# Side-chain substitutions in a minibinder for peptide chain release factor 2

A protein surface that mixes nonpolar and charged groups poses a double problem: a binder must shield the former from water while compensating the latter for any water it displaces. The site considered here, on peptide chain release factor 2 from Planctomycetia, is such a surface, assembled from helices and loops.

Target sequence: MPSPSRSSSIPAVALDEQALIQECDVKFTRRGGPGGQHRNKVSSAVVLKHRPTGVTAEASERRSQAENRSVAVARLRVELAIQVREEVEAFVVPLVRQYGGSQFRVAIGNEVYPVILADVLNRTLANEGDVATAAEFWCTTASQIVRFLRQEPQALATVNQAREKAGRHRLK

Starting minibinder, 78 residues: GLAYPAELAQELVDNPGNYELAELKLYTRVATSVYEDHEKEKKKHGKGSESKEERKNAKALKAHIKKLKAIIAELEAQ

All structures and binding outcomes below are computational estimates, and none has been measured. Each trial alters the binder and is compared with the template, meaning the best design up to that point.

1. L26F replaces a leucine in the binder's second helix that rests against target F91. Compared with the starting template, it is predicted to enhance affinity greatly, and it is carried forward. The phenylalanine reaches target A14, L95 and V115 as well as F91, which suggests that its ring fills a nonpolar hollow that leucine only partly occupies.

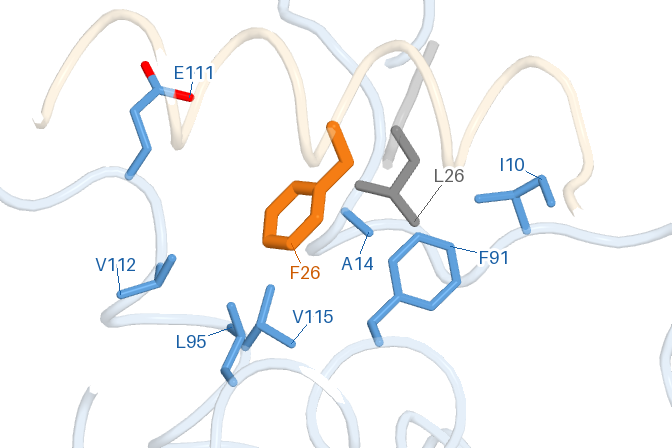
L26F beside target A14, F91, L95 and V115, with the old side chain gray, the new one orange and target residues blue. The close-ups each come from a single predicted structure, whose polar contacts are dashed; some don't hold up in repeat predictions, and the text doesn't count them.

2. Y4W, P5Y and A22Y are made together. In the first helix, binder Y4 lies against target P94, R97 and Q98 and hydrogen-bonds to the P94 backbone, while P5 grazes target Q98; in the second, A22 meets target I10. Predicted affinity turns out much lower. The new tyrosines add contacts, but W4 loses the hydrogen bond and target Q98. That loss or the combined bulk may be responsible.

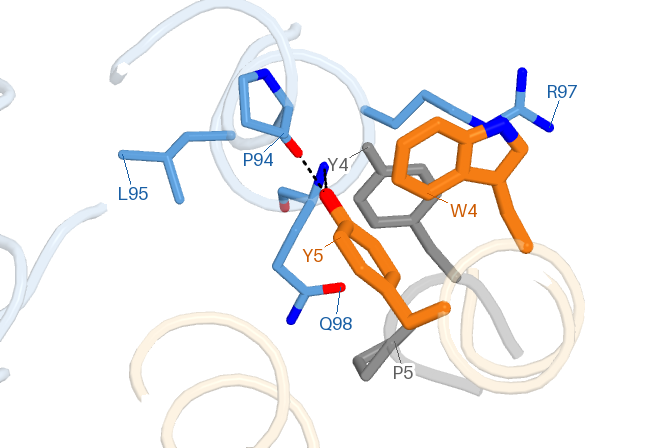
Y4W and P5Y beside target P94, L95, R97 and Q98.

3. E7D, E20W and R29V alter three charged residues. Binder E7 forms a salt bridge with target R97, and loop residue E20 touches target I10. Binder R29, in the second helix, pairs with target E111, contacts D16 and hydrogen-bonds to the A14 backbone. The model indicates severely impaired binding. Although W20 settles against the target's N-terminal segment, both salt bridges and the bond to A14 disappear, plausibly because D7 is too short and V29 is nonpolar.

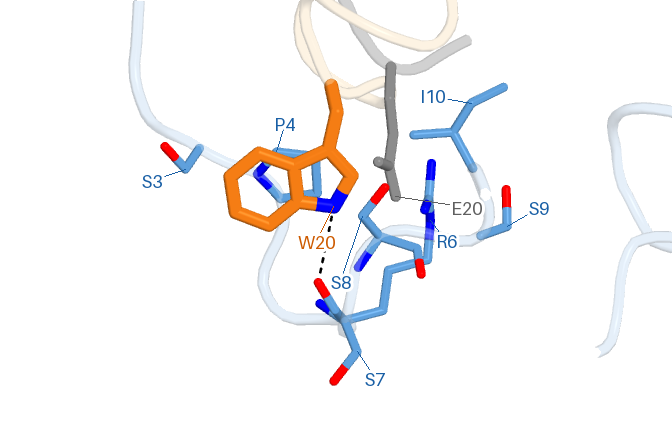
E20W beside target S3, R6, S7, S8 and I10.

4. K25Y, Y27Q and V34I all lie in the second helix. Binder K25 pairs with target D16, Y27 touches target P94 and bonds to the A90 backbone, and V34 skims target Q98. The set is expected to weaken binding substantially. I34 gains contact with target Y99, but Y25 cannot form a salt bridge and Q27 scarcely reaches P94. The lost charge pair is a possible cause, though it is not isolated.

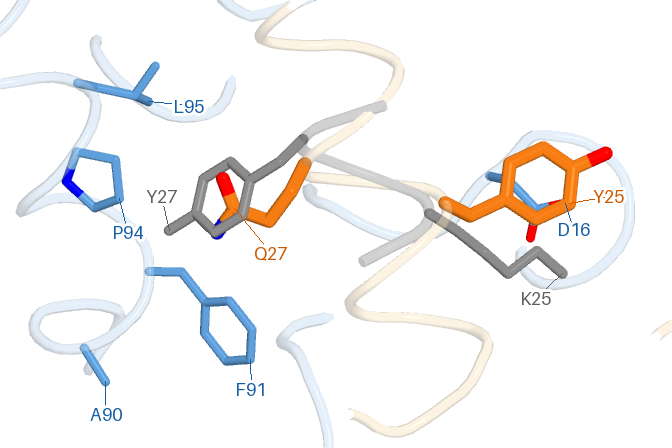
Y27Q and K25Y beside target D16, A90, F91 and P94.

5. Y4I, E23L and R29K change the tyrosine on target P94, a second-helix glutamate on target F91, and the arginine spanning target A14 and E111. Relative to the template, they are predicted to reduce affinity. L23 adds target A90, I4 retains only R97, and K29 keeps the salt bridge without the backbone bond. Positive charge alone may not replace arginine, although the change at position 4 could also explain the result.

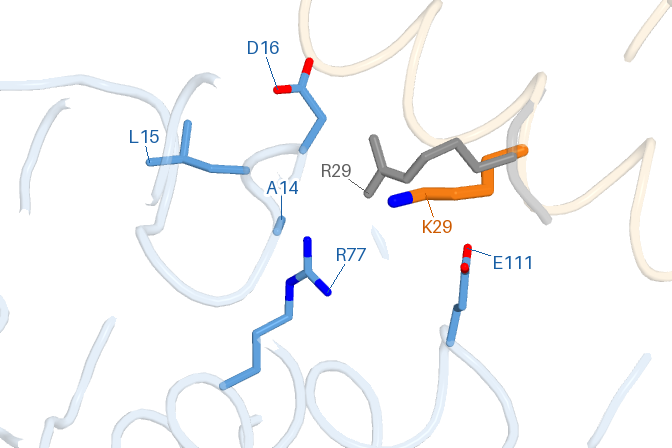
R29K beside target A14, D16, R77 and E111.

6. Y4N singles out the tyrosine that covers target P94, R97 and Q98. Computed affinity comes out lower. Asparagine only brushes R97, so a short polar side chain apparently supplies neither the ring's surface nor the reach to the target backbone.

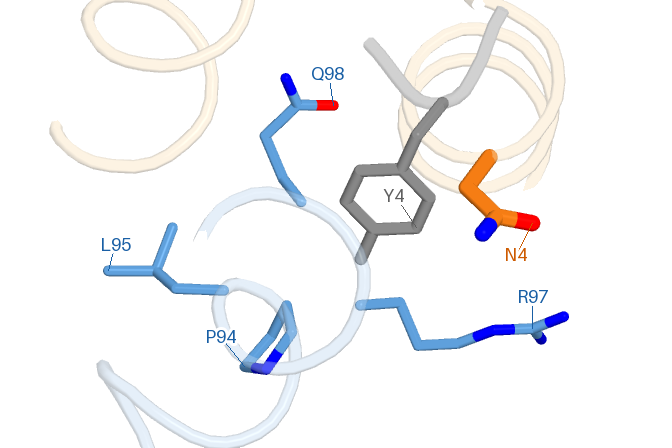
Y4N beside target P94, R97 and Q98.

7. K47H changes a binder loop residue with no persistent target contact. The model reports essentially unaltered binding, and the template is kept. Histidine likewise stays clear of the target, which probably explains the indifference.

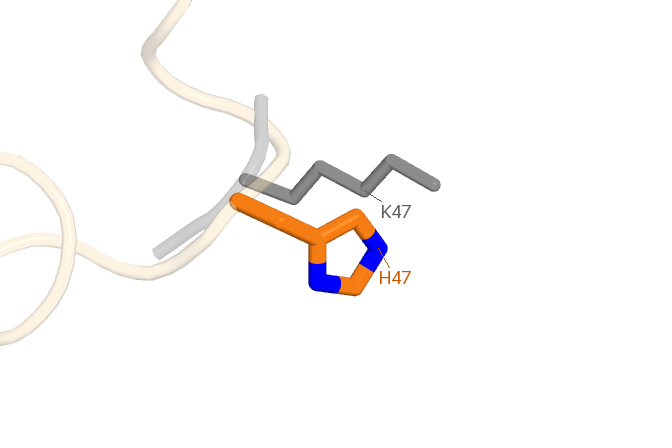
K47H, with no target residue near enough to be drawn.

8. Y27E replaces the tyrosine that touches target P94 and bonds to the A90 backbone. It is expected to leave binding roughly as is, and it is not adopted. Glutamate merely skirts target V93 and L95. Elsewhere, binder P5 and E20 gain contacts while E23 and V30 lose them, so the tyrosine may be dispensable or its loss offset.

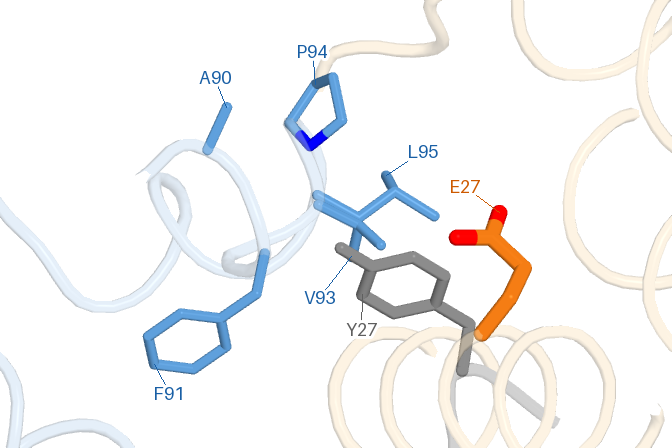
Y27E beside target A90, V93, P94 and L95.

9. Y4F removes only the hydroxyl from the tyrosine bonded to the backbone of target P94. Against the template, it is predicted to reduce affinity. Phenylalanine keeps just a glancing contact with target Q98, suggesting that the hydroxyl helps to seat the ring.

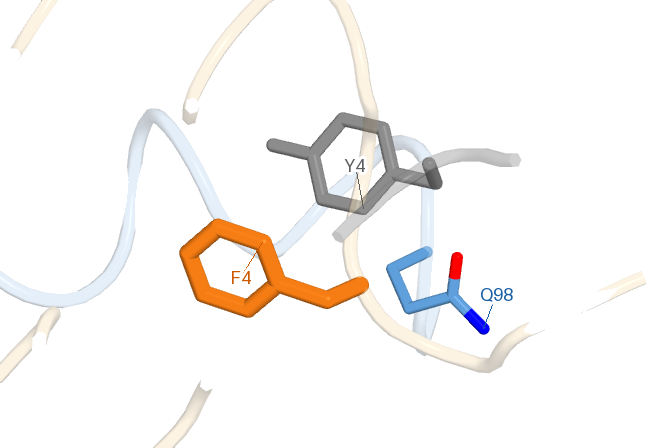
Y4F beside target Q98, with the old binder laid onto the new pose.

10. R29Y exchanges the arginine that engages target A14, D16 and E111. Modelled affinity turns out far lower. Tyrosine hydrogen-bonds to E111 but gives up the salt bridge and the other partners. A neutral ring seems a poor match for this acidic part of the target.

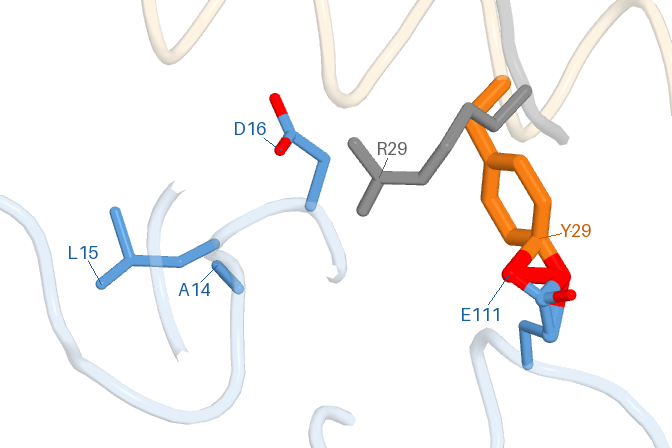
R29Y beside target A14, D16 and E111.

11. Y4M, E20L and F26W affect residues that rest, respectively, on target P94, on I10 and in the hollow around F91. The model points to impaired binding. M4 holds only target R97, and L20 makes marginal contact near the target's N-terminus. W26 trades target L95 for V112 and bonds to the F91 backbone. Since other replacements of Y4 are unfavorable alone, the tryptophan's own effect remains uncertain.

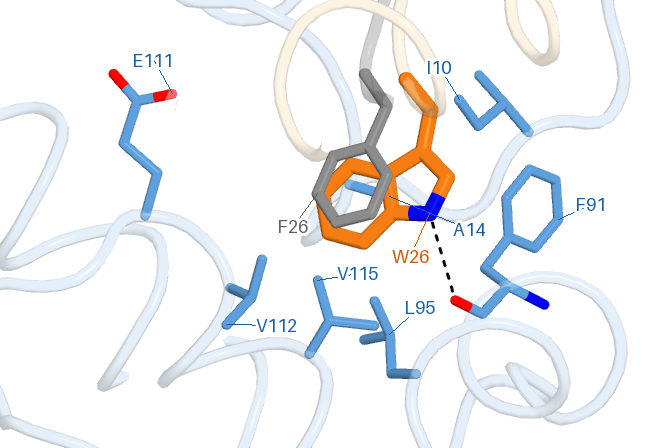
F26W beside target A14, F91, L95, V112 and V115.

12. E23K, F26L and Y27E alter second-helix residues that contact target F91, the adjoining hollow and P94. Together they are expected to weaken binding sharply. The model cannot place this variant reliably, so its contacts are unknown. Undoing the substitution from trial 1 probably contributes, whereas Y27E alone makes little difference.

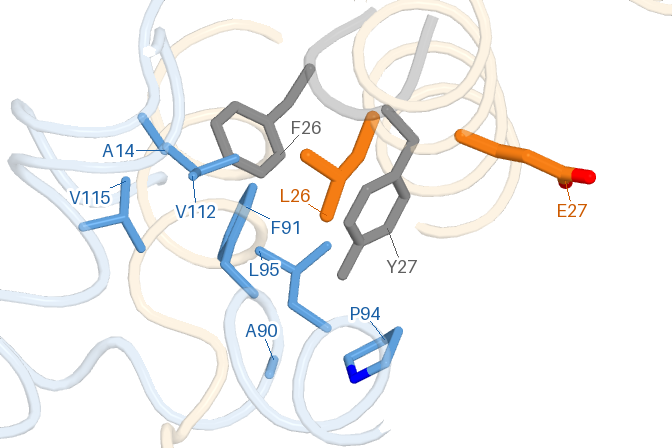
F26L and Y27E, laid onto the template's pose, beside target A14, F91, P94 and L95.

13. F26V shrinks the residue lodged among target A14, F91, L95 and V115. Compared with the template, it is predicted to reduce affinity markedly. Valine keeps A14 and F91 but misses L95 and V115. As with leucine, the smaller side chain appears to leave the hollow underfilled.

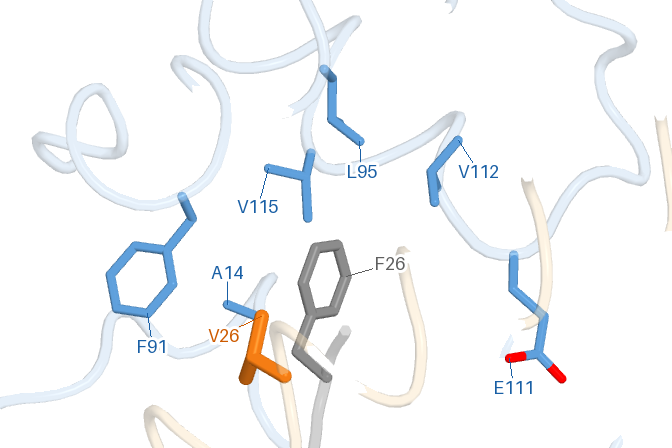
F26V beside target A14, F91, L95 and V115.

14. L8F, E23D and R29E change a first-helix leucine on target P94, the glutamate on target F91 and the arginine paired with target E111. Predicted affinity is much lower. No trustworthy bound arrangement emerges. Repulsion between binder E29 and target D16 and E111 is a reasonable inference, although the other substitutions may contribute.

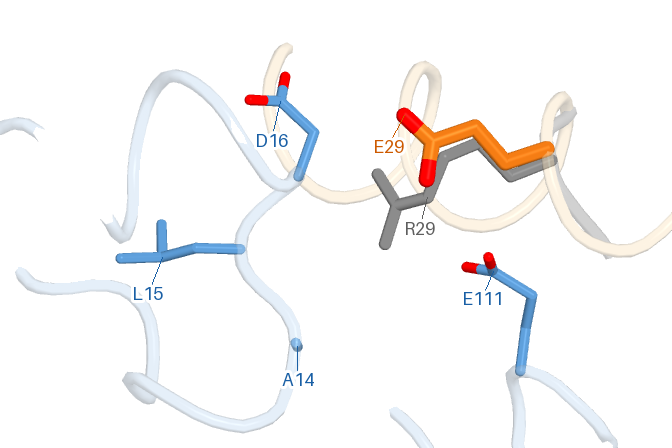
R29E, laid onto the template's pose, beside target A14, D16 and E111.

15. R29H replaces the arginine linking target A14, D16 and E111. The model's output is impaired binding. Histidine touches and hydrogen-bonds to E111 alone. Being shorter and mostly uncharged, it presumably cannot combine a salt bridge with a bond to the A14 backbone.

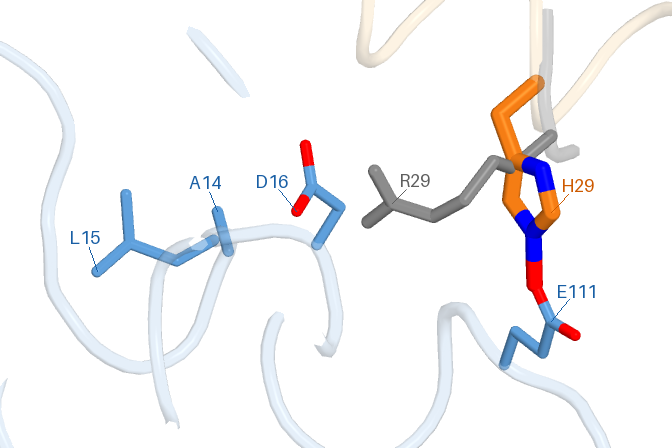
R29H beside target A14, D16 and E111.

16. E20S, V30M and K43A change the loop glutamate on target I10, a second-helix valine on target V112, and a lysine further along that helix with no lasting contact. They are expected to improve binding greatly, and all three enter the template. M30 extends across target L95, Y99 and V112, while S20 only grazes target S8 and A43 stays off the interface. Added nonpolar burial by methionine is the likeliest explanation, but no variant isolates it.

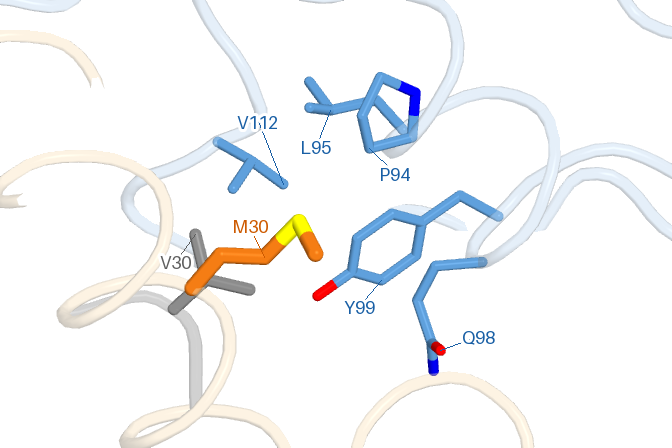
V30M beside target L95, Y99 and V112.

17. P5M, M30F and T32I replace the proline now resting on target Q98, the methionine on target L95, Y99 and V112, and a second-helix threonine without steady contact. Against the updated template, they are predicted to reduce affinity strongly. F30 keeps methionine's partners and adds Q98, which M5 hardly reaches. These contacts do not explain so large a loss; an awkward fit of the rigid ring or the removal of proline may be involved.

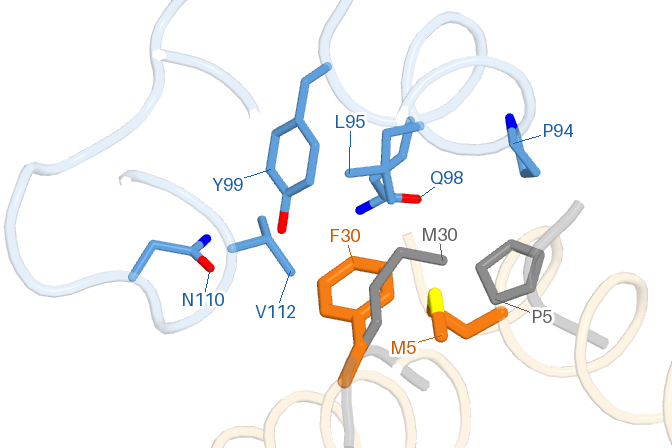
M30F and P5M beside target L95, Q98, Y99 and V112.

18. Y4P replaces the tyrosine lying across target P94, R97 and Q98. Computed affinity turns out far lower. Proline touches only R97, and binder F26 and M30 lose target L95 and Y99, respectively. The missing ring and constrained backbone may therefore shift how the whole binder sits.

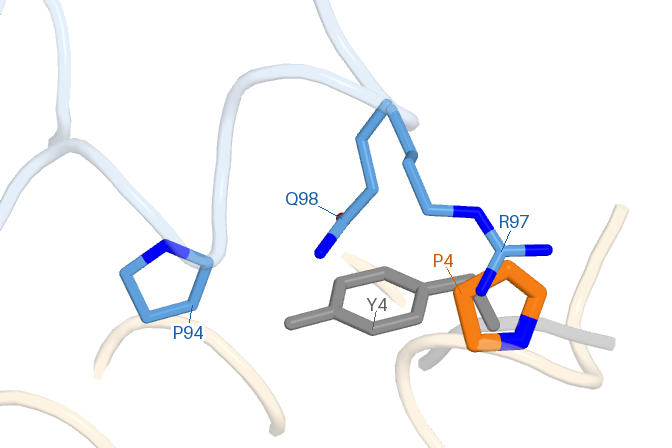
Y4P beside target P94, R97 and Q98.

The best design overall is that of trial 16, which carries E20S, L26F, V30M and K43A and is predicted to bind far better than the start.

Final sequence: GLAYPAELAQELVDNPGNYSLAELKFYTRMATSVYEDHEKEKAKHGKGSESKEERKNAKALKAHIKKLKAIIAELEAQ

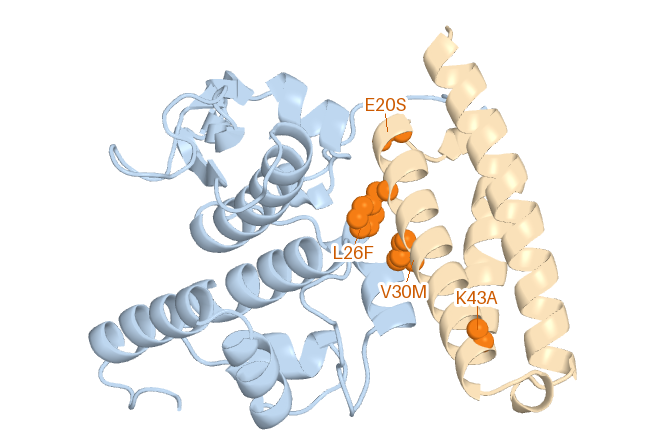
The final complex, with the target pale blue, the binder pale orange and side chains that differ from the start as orange spheres.

The predictions favor an interface carried by binder positions 4, 26, 29 and probably 30. Position 26 suits phenylalanine, large enough to span target A14, F91, L95 and V115. Position 30 appears to suit a flexible methionine against target L95, Y99 and V112, although that evidence comes from combined substitutions. At position 29, arginine is preferred to every alternative tried, joining a salt bridge to target E111 with a bond to the A14 backbone. Position 4 favors tyrosine across target P94, R97 and Q98, even though its hydrogen bond is absent from the final model.

The salt bridges from binder E7 to target R97 and from binder K25 to target D16 seem worth keeping, though neither is tested alone, while binder positions 27 and 47 each tolerate the single substitution tried. The predictions disfavor smaller aliphatic residues at 26, neutral or acidic residues at 29, and replacement of the tyrosine at 4.